Refining a minibinder against ribosomal silencing factor RsfS

The target, RsfS from Chloroflexota: MSTIKNYTERIEEGAKLAFDRAEEMQAQSIGHYVLTEEPKFADHFIILTVDSPRLMRAVSEEIKNALKKIQLNIHHEEGDRSSGWVLLDYGDLIIHVFAEEYREFYEIDSLLKDKGDLRGFIP

The starting 69-residue minibinder: HMTKRERVINGMIAAYKRIKARFIKKYKKRYQEMIEEGKSEEELEKYLDVAEEHVELADEIIENLEKML

Folding the sequences together gives this model.
Amino acid sequence: MSTIKNYTERIEEGAKLAFDRAEEMQAQSIGHYVLTEEPKFADHFIILTVDSPRLMRAVSEEIKNALKKIQLNIHHEEGDRSSGWVLLDYGDLIIHVFAEEYREFYEIDSLLKDKGDLRGFIP
Amino acid sequence: HMTKRERVINGMIAAYKRIKARFIKKYKKRYQEMIEEGKSEEELEKYLDVAEEHVELADEIIENLEKML
């Protein structure tokens, strides 16, 4: 049995998939940030905004399904869709899904941009 | 008593404290492995310097969230 891609490659692909699927599903304020210097607490951060609890659930589930297909299993899921925030923790990939009313949390984006690189952003 | 906004912020603080703790455990384990592999003192020092920079980043994230409460 052969491995399709190594772990680091799957994490990078997973970040791109999460970004692209969020865009396809009409999520907003989608940011992709990368930390490059080892050691680091994660490699990739995806931060995205949804305008309804229904979309929050749909985007979160689609991202989890897509990442499972490339053999990335979630380490930890936190937050509550009724509270307006979900964190999908894949270890080296961290994904934040925010409800629109909590978009002020994008200040975390600024800190990540200062310490790493913004690879992609959709308003 | 606690608002939804405050619950979200506190949830994020808790999450990043957990992520920070996981990172500290991971880099200390890797550091010990590097010693056993015979890495030079220069390599070990550089590794710890970068590790401390990332601990500071996690702390900045947590501190900024705490200020929003």

The binder laid two helices across the site. The first crossed target strands bearing Trp85, His96 and the acidic Glu78 and Asp89. Both met a target loop running from Glu37 to Phe41, and the second also reached the target's helical Phe105, Leu111 and Lys115. Every structure and binding outcome here was predicted by computation, and none was measured.

1. Arginine in place of Lys26, with methionine in place of Ile61, gave a better predicted binder. Arg26 kept the salt bridge to target Asp92, while the longer Met61 settled against target Glu107 and Ile108, where isoleucine had made only glancing contacts. Closer packing may have contributed, but the changes were not separated. This variant became the current lead.

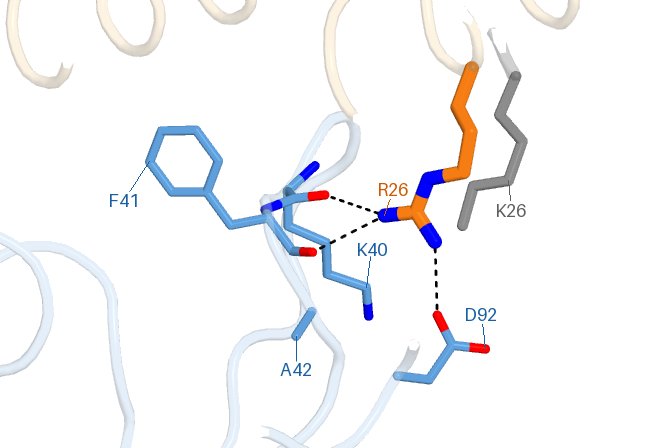
Arginine (orange) in place of Lys26 (gray), with target Lys40, Phe41 and Asp92 in blue. These views use one predicted model apiece and draw its polar contacts as dashes; the discussion ignores those that don't recur across predictions.

2. Glycine in place of Phe23 and glutamine in place of His54 were expected to hurt greatly. Phe23 had covered target Pro39, Lys40 and Phe41, whereas glycine held no lasting contact. Position 54 traded target Phe41 and Leu111 for Lys40. Losing the phenyl ring for a residue that destabilizes helices seemed the likelier cause.

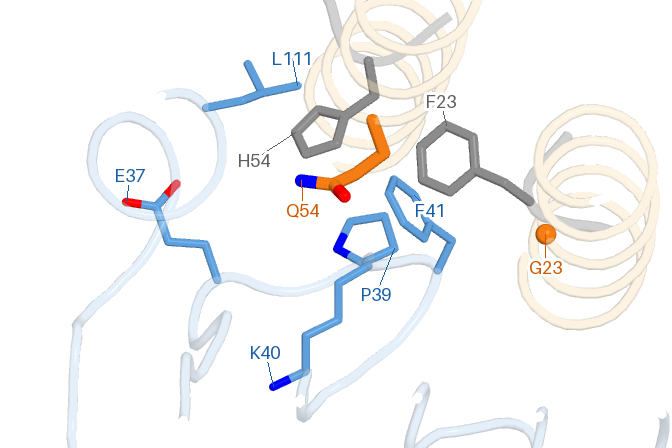
Glycine in place of Phe23 and glutamine in place of His54, near target Pro39, Lys40 and Phe41.

3. With lysine in place of Arg22 and methionine in place of Ala51, the design was a far poorer predicted binder. Lysine still paired with target Asp89, but methionine found no stable partner, and binder Ile19 and Phe23 lost contacts with the target loop. Added bulk where alanine had grazed target Pro39 may have disturbed the fit.

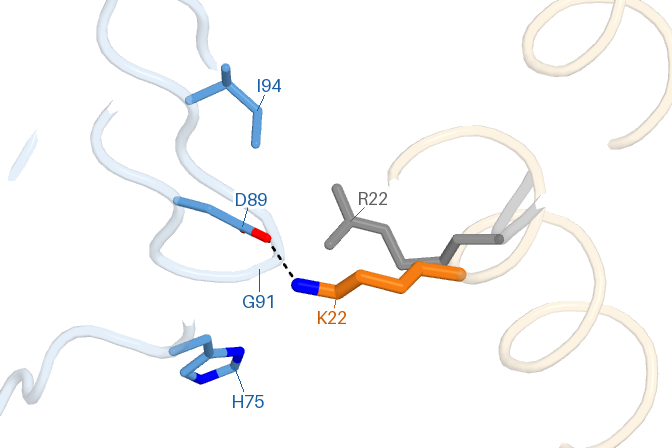
Lysine in place of Arg22, beside target Asp89.

4. Asparagine in place of Val50 left predicted binding about the same. It retained valine's contact with target Pro39 and added hydrogen bonds to the target's loop backbone and Lys115. These may only have repaid the cost of taking polar groups out of water. The lead kept valine.

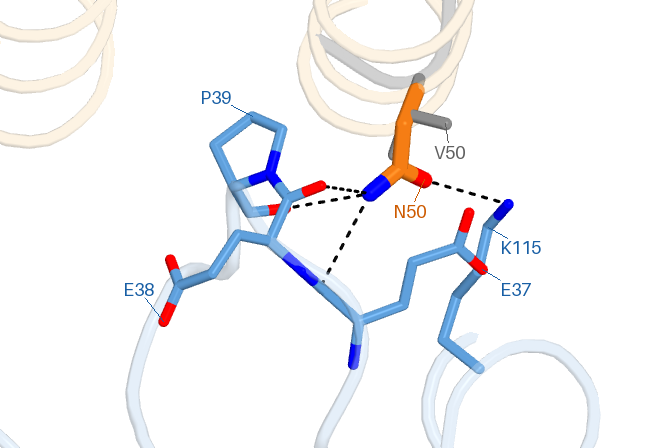
Asparagine in place of Val50, with target Glu37, Glu38, Pro39 and Lys115.

5. Glutamine in place of His54, paired with isoleucine in place of Met61, was expected neither to help nor to hurt. Glutamine gave up target Leu111 but hydrogen-bonded to the Phe41 backbone, and isoleucine still reached target Ile108. Neither was kept, though the tolerance of glutamine pointed further to Gly23 as the problem in variant 2.

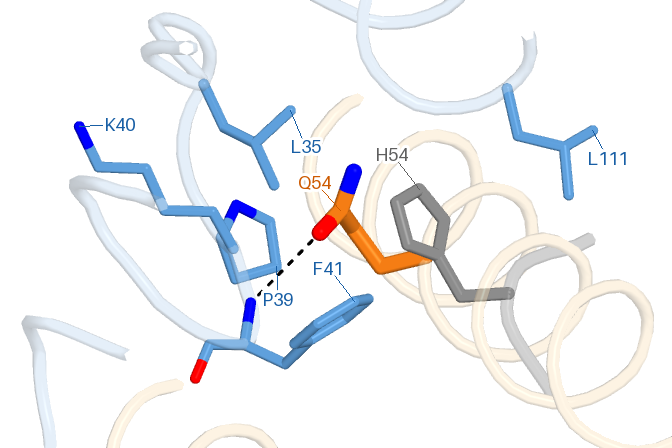
Glutamine in place of His54, near target Lys40, Phe41 and Leu111.

6. Asparagine in place of Gly11 and isoleucine in place of Arg18 produced a comparable predicted binder. Asn11 only brushed target Glu78. Ile18 lost arginine's salt bridges to target Glu78 and Asp89 and most of its contact with His76, suggesting that those bridges were dispensable. The lead was unchanged.

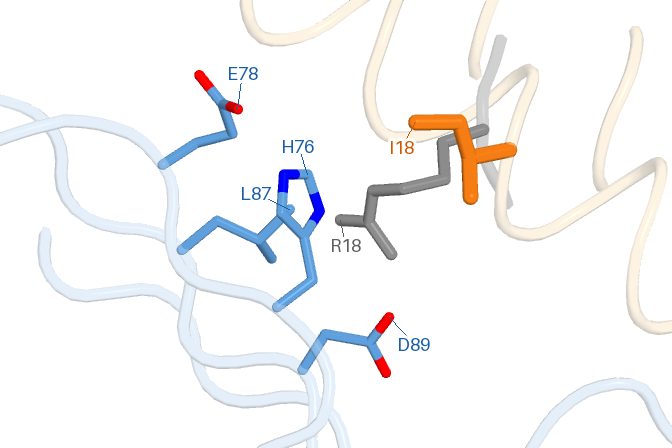
Isoleucine in place of Arg18, with target His76, Glu78 and Asp89.

7. Phenylalanine in place of both Leu57 and Leu65 was expected to hurt. Phe57 extended from target Leu111 to Phe41, Leu112 and Lys115, and Phe65 reached target Trp85. However, binder Ala15 lost Trp85 and binder Arg18 lost its bridge to target Glu78, so the rings may have gained their contacts by displacing the first helix.

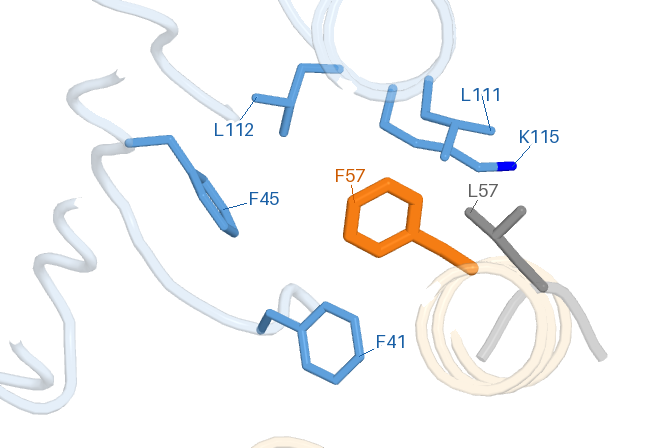
Phenylalanine in place of Leu57, among target Phe41, Leu111, Leu112 and Lys115.

8. Leucine in place of Arg5 and phenylalanine in place of Tyr27 made little difference to predicted binding. Leu5 sat more firmly on target Tyr102 than arginine had, while Phe27 drew back from target Pro39. Gain and loss may have cancelled, and neither change was adopted.

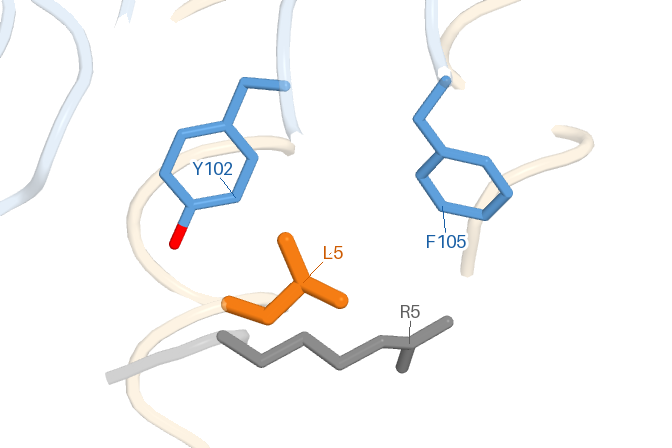
Leucine in place of Arg5, near target Tyr102 and Phe105.

9. Glutamate in place of Val50 made a poorer predicted binder. Like valine, it rested on target Pro39, but it brought negative charge near target Glu37 and Glu38. Since neutral asparagine had been tolerated here, repulsion was a plausible explanation.

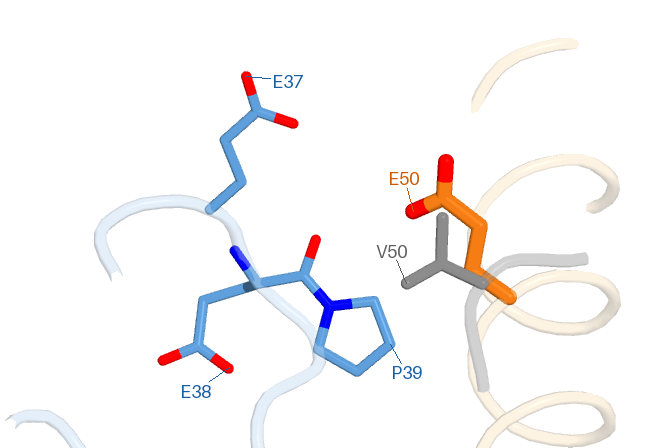
Glutamate in place of Val50, beside target Glu37, Glu38 and Pro39.

10. Aspartate in place of Arg18 together with glutamate in place of Arg26 was expected to hurt. The arginines had formed salt bridges with target Glu78, Asp89 and Asp92, and neither acid maintained any target contact. Position 18 had already tolerated losing its charge, so the likelier costs were repulsion from this acidic surface, the lost Asp92 bridge, or both.

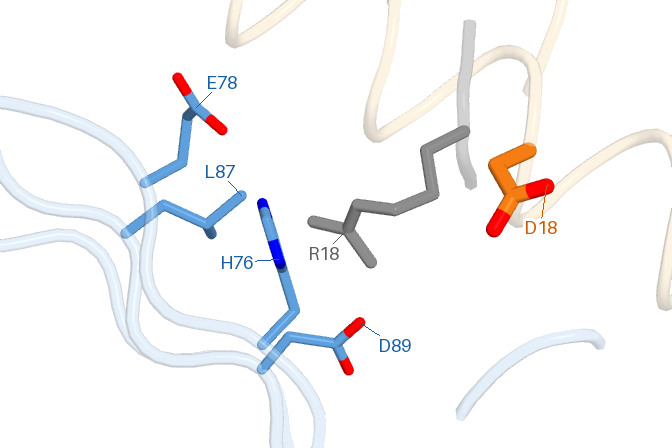
Aspartate in place of Arg18, with target His76, Glu78 and Asp89.

11. Asparagine in place of His54 and leucine in place of Ala58 were expected to help. Asn54 left target Leu111, stayed on Phe41, and hydrogen-bonded to the target's Pro39 backbone and Lys115. Leu58 pressed against target Phe41, which alanine had scarcely reached. Either the polar bonds or the fuller cover of that ring could explain the gain. Both changes entered the current lead.

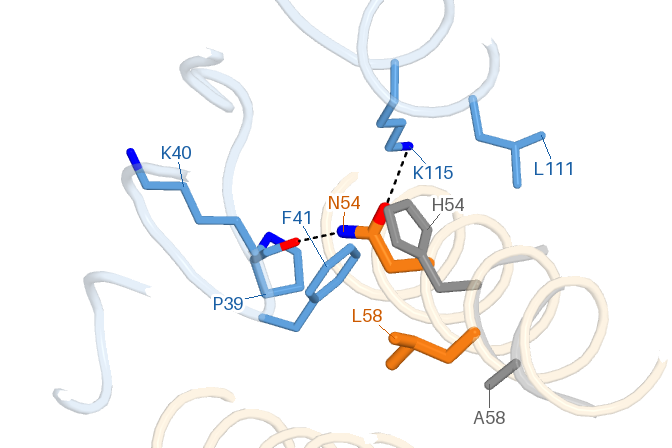
Asparagine in place of His54 and leucine in place of Ala58, with target Pro39, Phe41 and Lys115.

12. A variant with isoleucine in place of both Lys4 and Met61 roughly matched the new lead in predicted binding. Ile4 lay against target Ser83 and Tyr102, which lysine had only skimmed, while Ile61 kept target Ile108 but lost Leu111. Neither was carried forward.

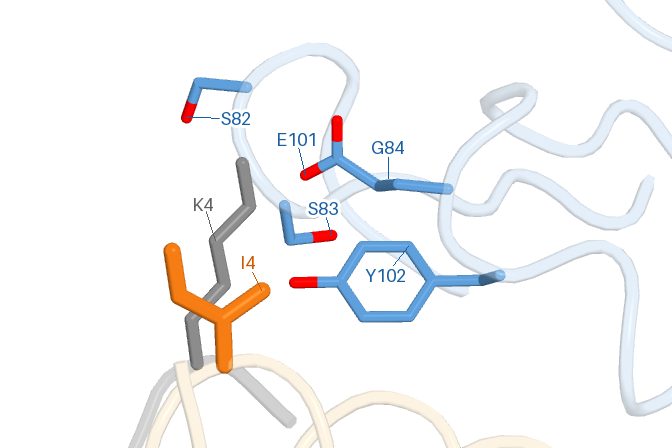
Isoleucine in place of Lys4, near target Ser82, Ser83 and Tyr102.

13. Isoleucine in place of Tyr16 and tyrosine in place of Glu53 had no clear effect on predicted binding. Ile16 forfeited the hydrogen bond and packing with target His96. Tyr53 removed a negative charge near target Glu37 and exchanged a salt bridge with target Lys115 for a hydrogen bond and packing. The effects may have offset each other, and the lead stood.

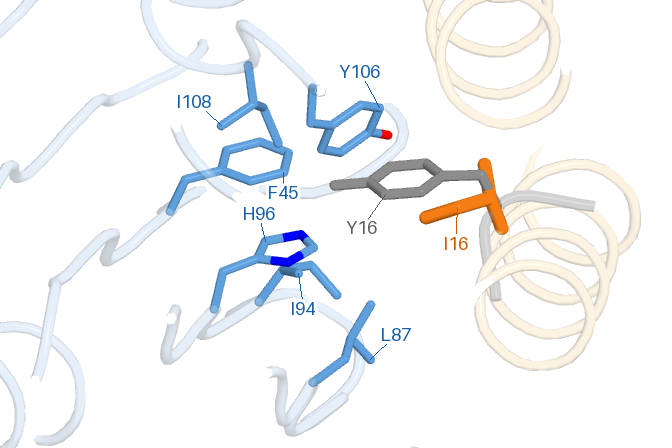
Isoleucine in place of Tyr16, with target Leu87, His96 and Tyr106.

14. With asparagine in place of Val50 and methionine in place of Asn54, predicted binding stayed about level. Asn50 swapped loop packing for a hydrogen bond to the target's Glu38 backbone. Met54 remained on target Phe41 without asparagine's hydrogen bonds, hinting that those were not essential. The variant was set aside.

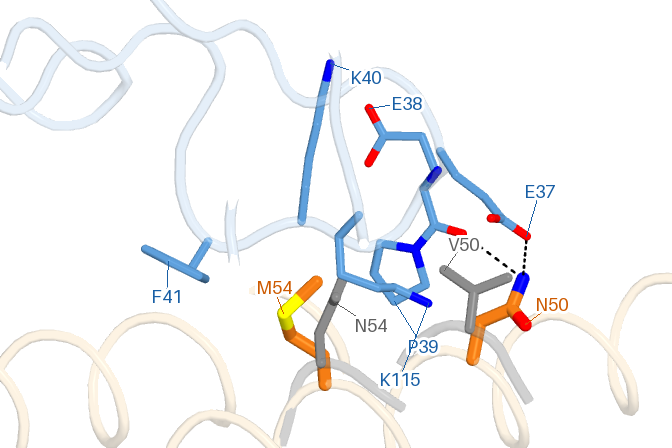
Asparagine in place of Val50 and methionine in place of Asn54, along target Glu37 to Phe41.

15. Phenylalanine in place of Leu58 yielded a similar predicted binder. The ring met target Phe41 as leucine had, but binder Ile19 and Leu57 lost their contacts with it. The extra bulk seemed merely to redistribute the packing, and leucine stayed.

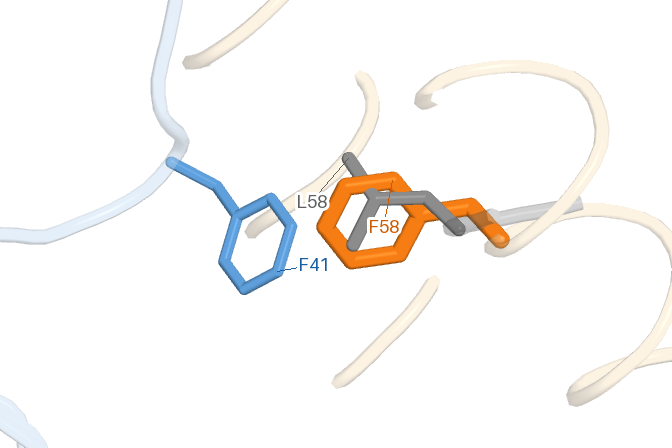
Phenylalanine in place of Leu58, beside target Phe41.

16. Glutamine in place of Met12 gave a better predicted binder. Methionine had leaned on target Trp85 and Phe98. Glutamine let go of Phe98 but stayed against Trp85 and hydrogen-bonded to its backbone. An amide of similar reach probably suited this spot by satisfying a polar group on the strand. This variant became the current lead.

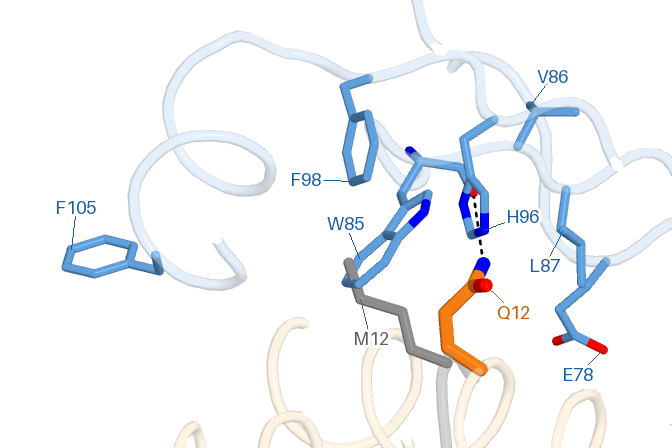
Glutamine in place of Met12, with target Trp85 and Phe98.

17. Tryptophan in place of Gln12 and glutamate in place of Ile19 were expected to hurt severely. Tryptophan touched a broad target patch, including Leu87, His96 and Phe98, but lost the Trp85 backbone bond. Glu19 kept target Phe41 while losing Asp89 and Ile94, and binder Arg22 lost its bridge to Asp89. Crowding at position 12, an acid near Asp89, or both could have been responsible.

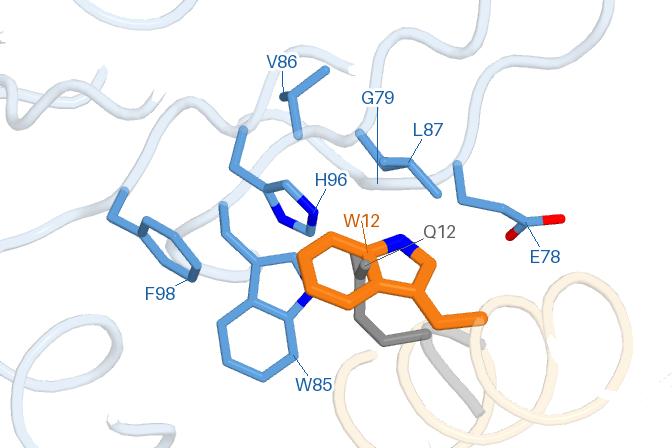
Tryptophan in place of Gln12, among target Trp85, Leu87, His96 and Phe98.

18. Tyrosine in place of Asn54 and aspartate in place of Glu60 were expected to leave binding much as it was. Tyrosine spread further along the target loop, bonding to the backbone of Glu37 instead of Pro39 and Phe41. The shorter Asp60 nearly lost target Leu111. The wider loop contact brought no net benefit, and the lead was retained.

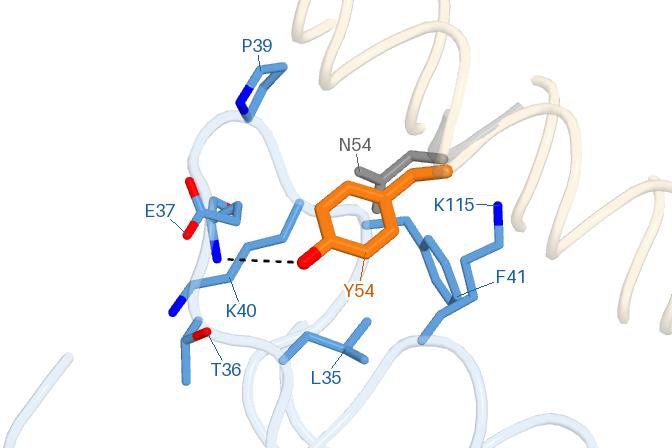
Tyrosine in place of Asn54, with target Leu35, Glu37, Pro39 and Phe41.

The best design was variant 16, a far better predicted binder than the start. It carried glutamine in place of Met12, arginine in place of Lys26, asparagine in place of His54, leucine in place of Ala58 and methionine in place of Ile61.

Its sequence: HMTKRERVINGQIAAYKRIKARFIKRYKKRYQEMIEEGKSEEELEKYLDVAEENVELLDEMIENLEKML

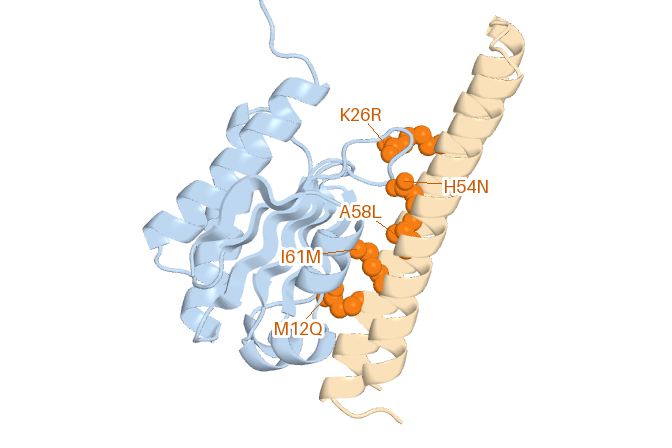
The final complex, with the target in pale blue, the binder in pale orange and the side chains that differ from the start as orange spheres.

On the binder's first helix, the predictions favored glutamine at position 12, able both to pack against target Trp85 and to bond to its backbone. This was the only gain traced to a single change. They also favored designs with hydrophobic Ile19 and aromatic Phe23 against target Phe41, and arginines at 22 and 26 facing target Asp89 and Asp92.

On the second helix, they favored the pairing of Asn54 and Leu58 around target Phe41, although position 54 accepted varied side chains that kept that contact, and phenylalanine served about as well at 58. Position 61 accommodated methionine or isoleucine.

The predictions argued against an acid at binder position 50. Less directly, because the changes came in pairs, they also disfavored acids at 18, 19 and 26, glycine at 23, and added bulk at 12, 51, 57 and 65. Extra contacts alone did not make a better predicted binder: size and charge apparently had to suit the surface too.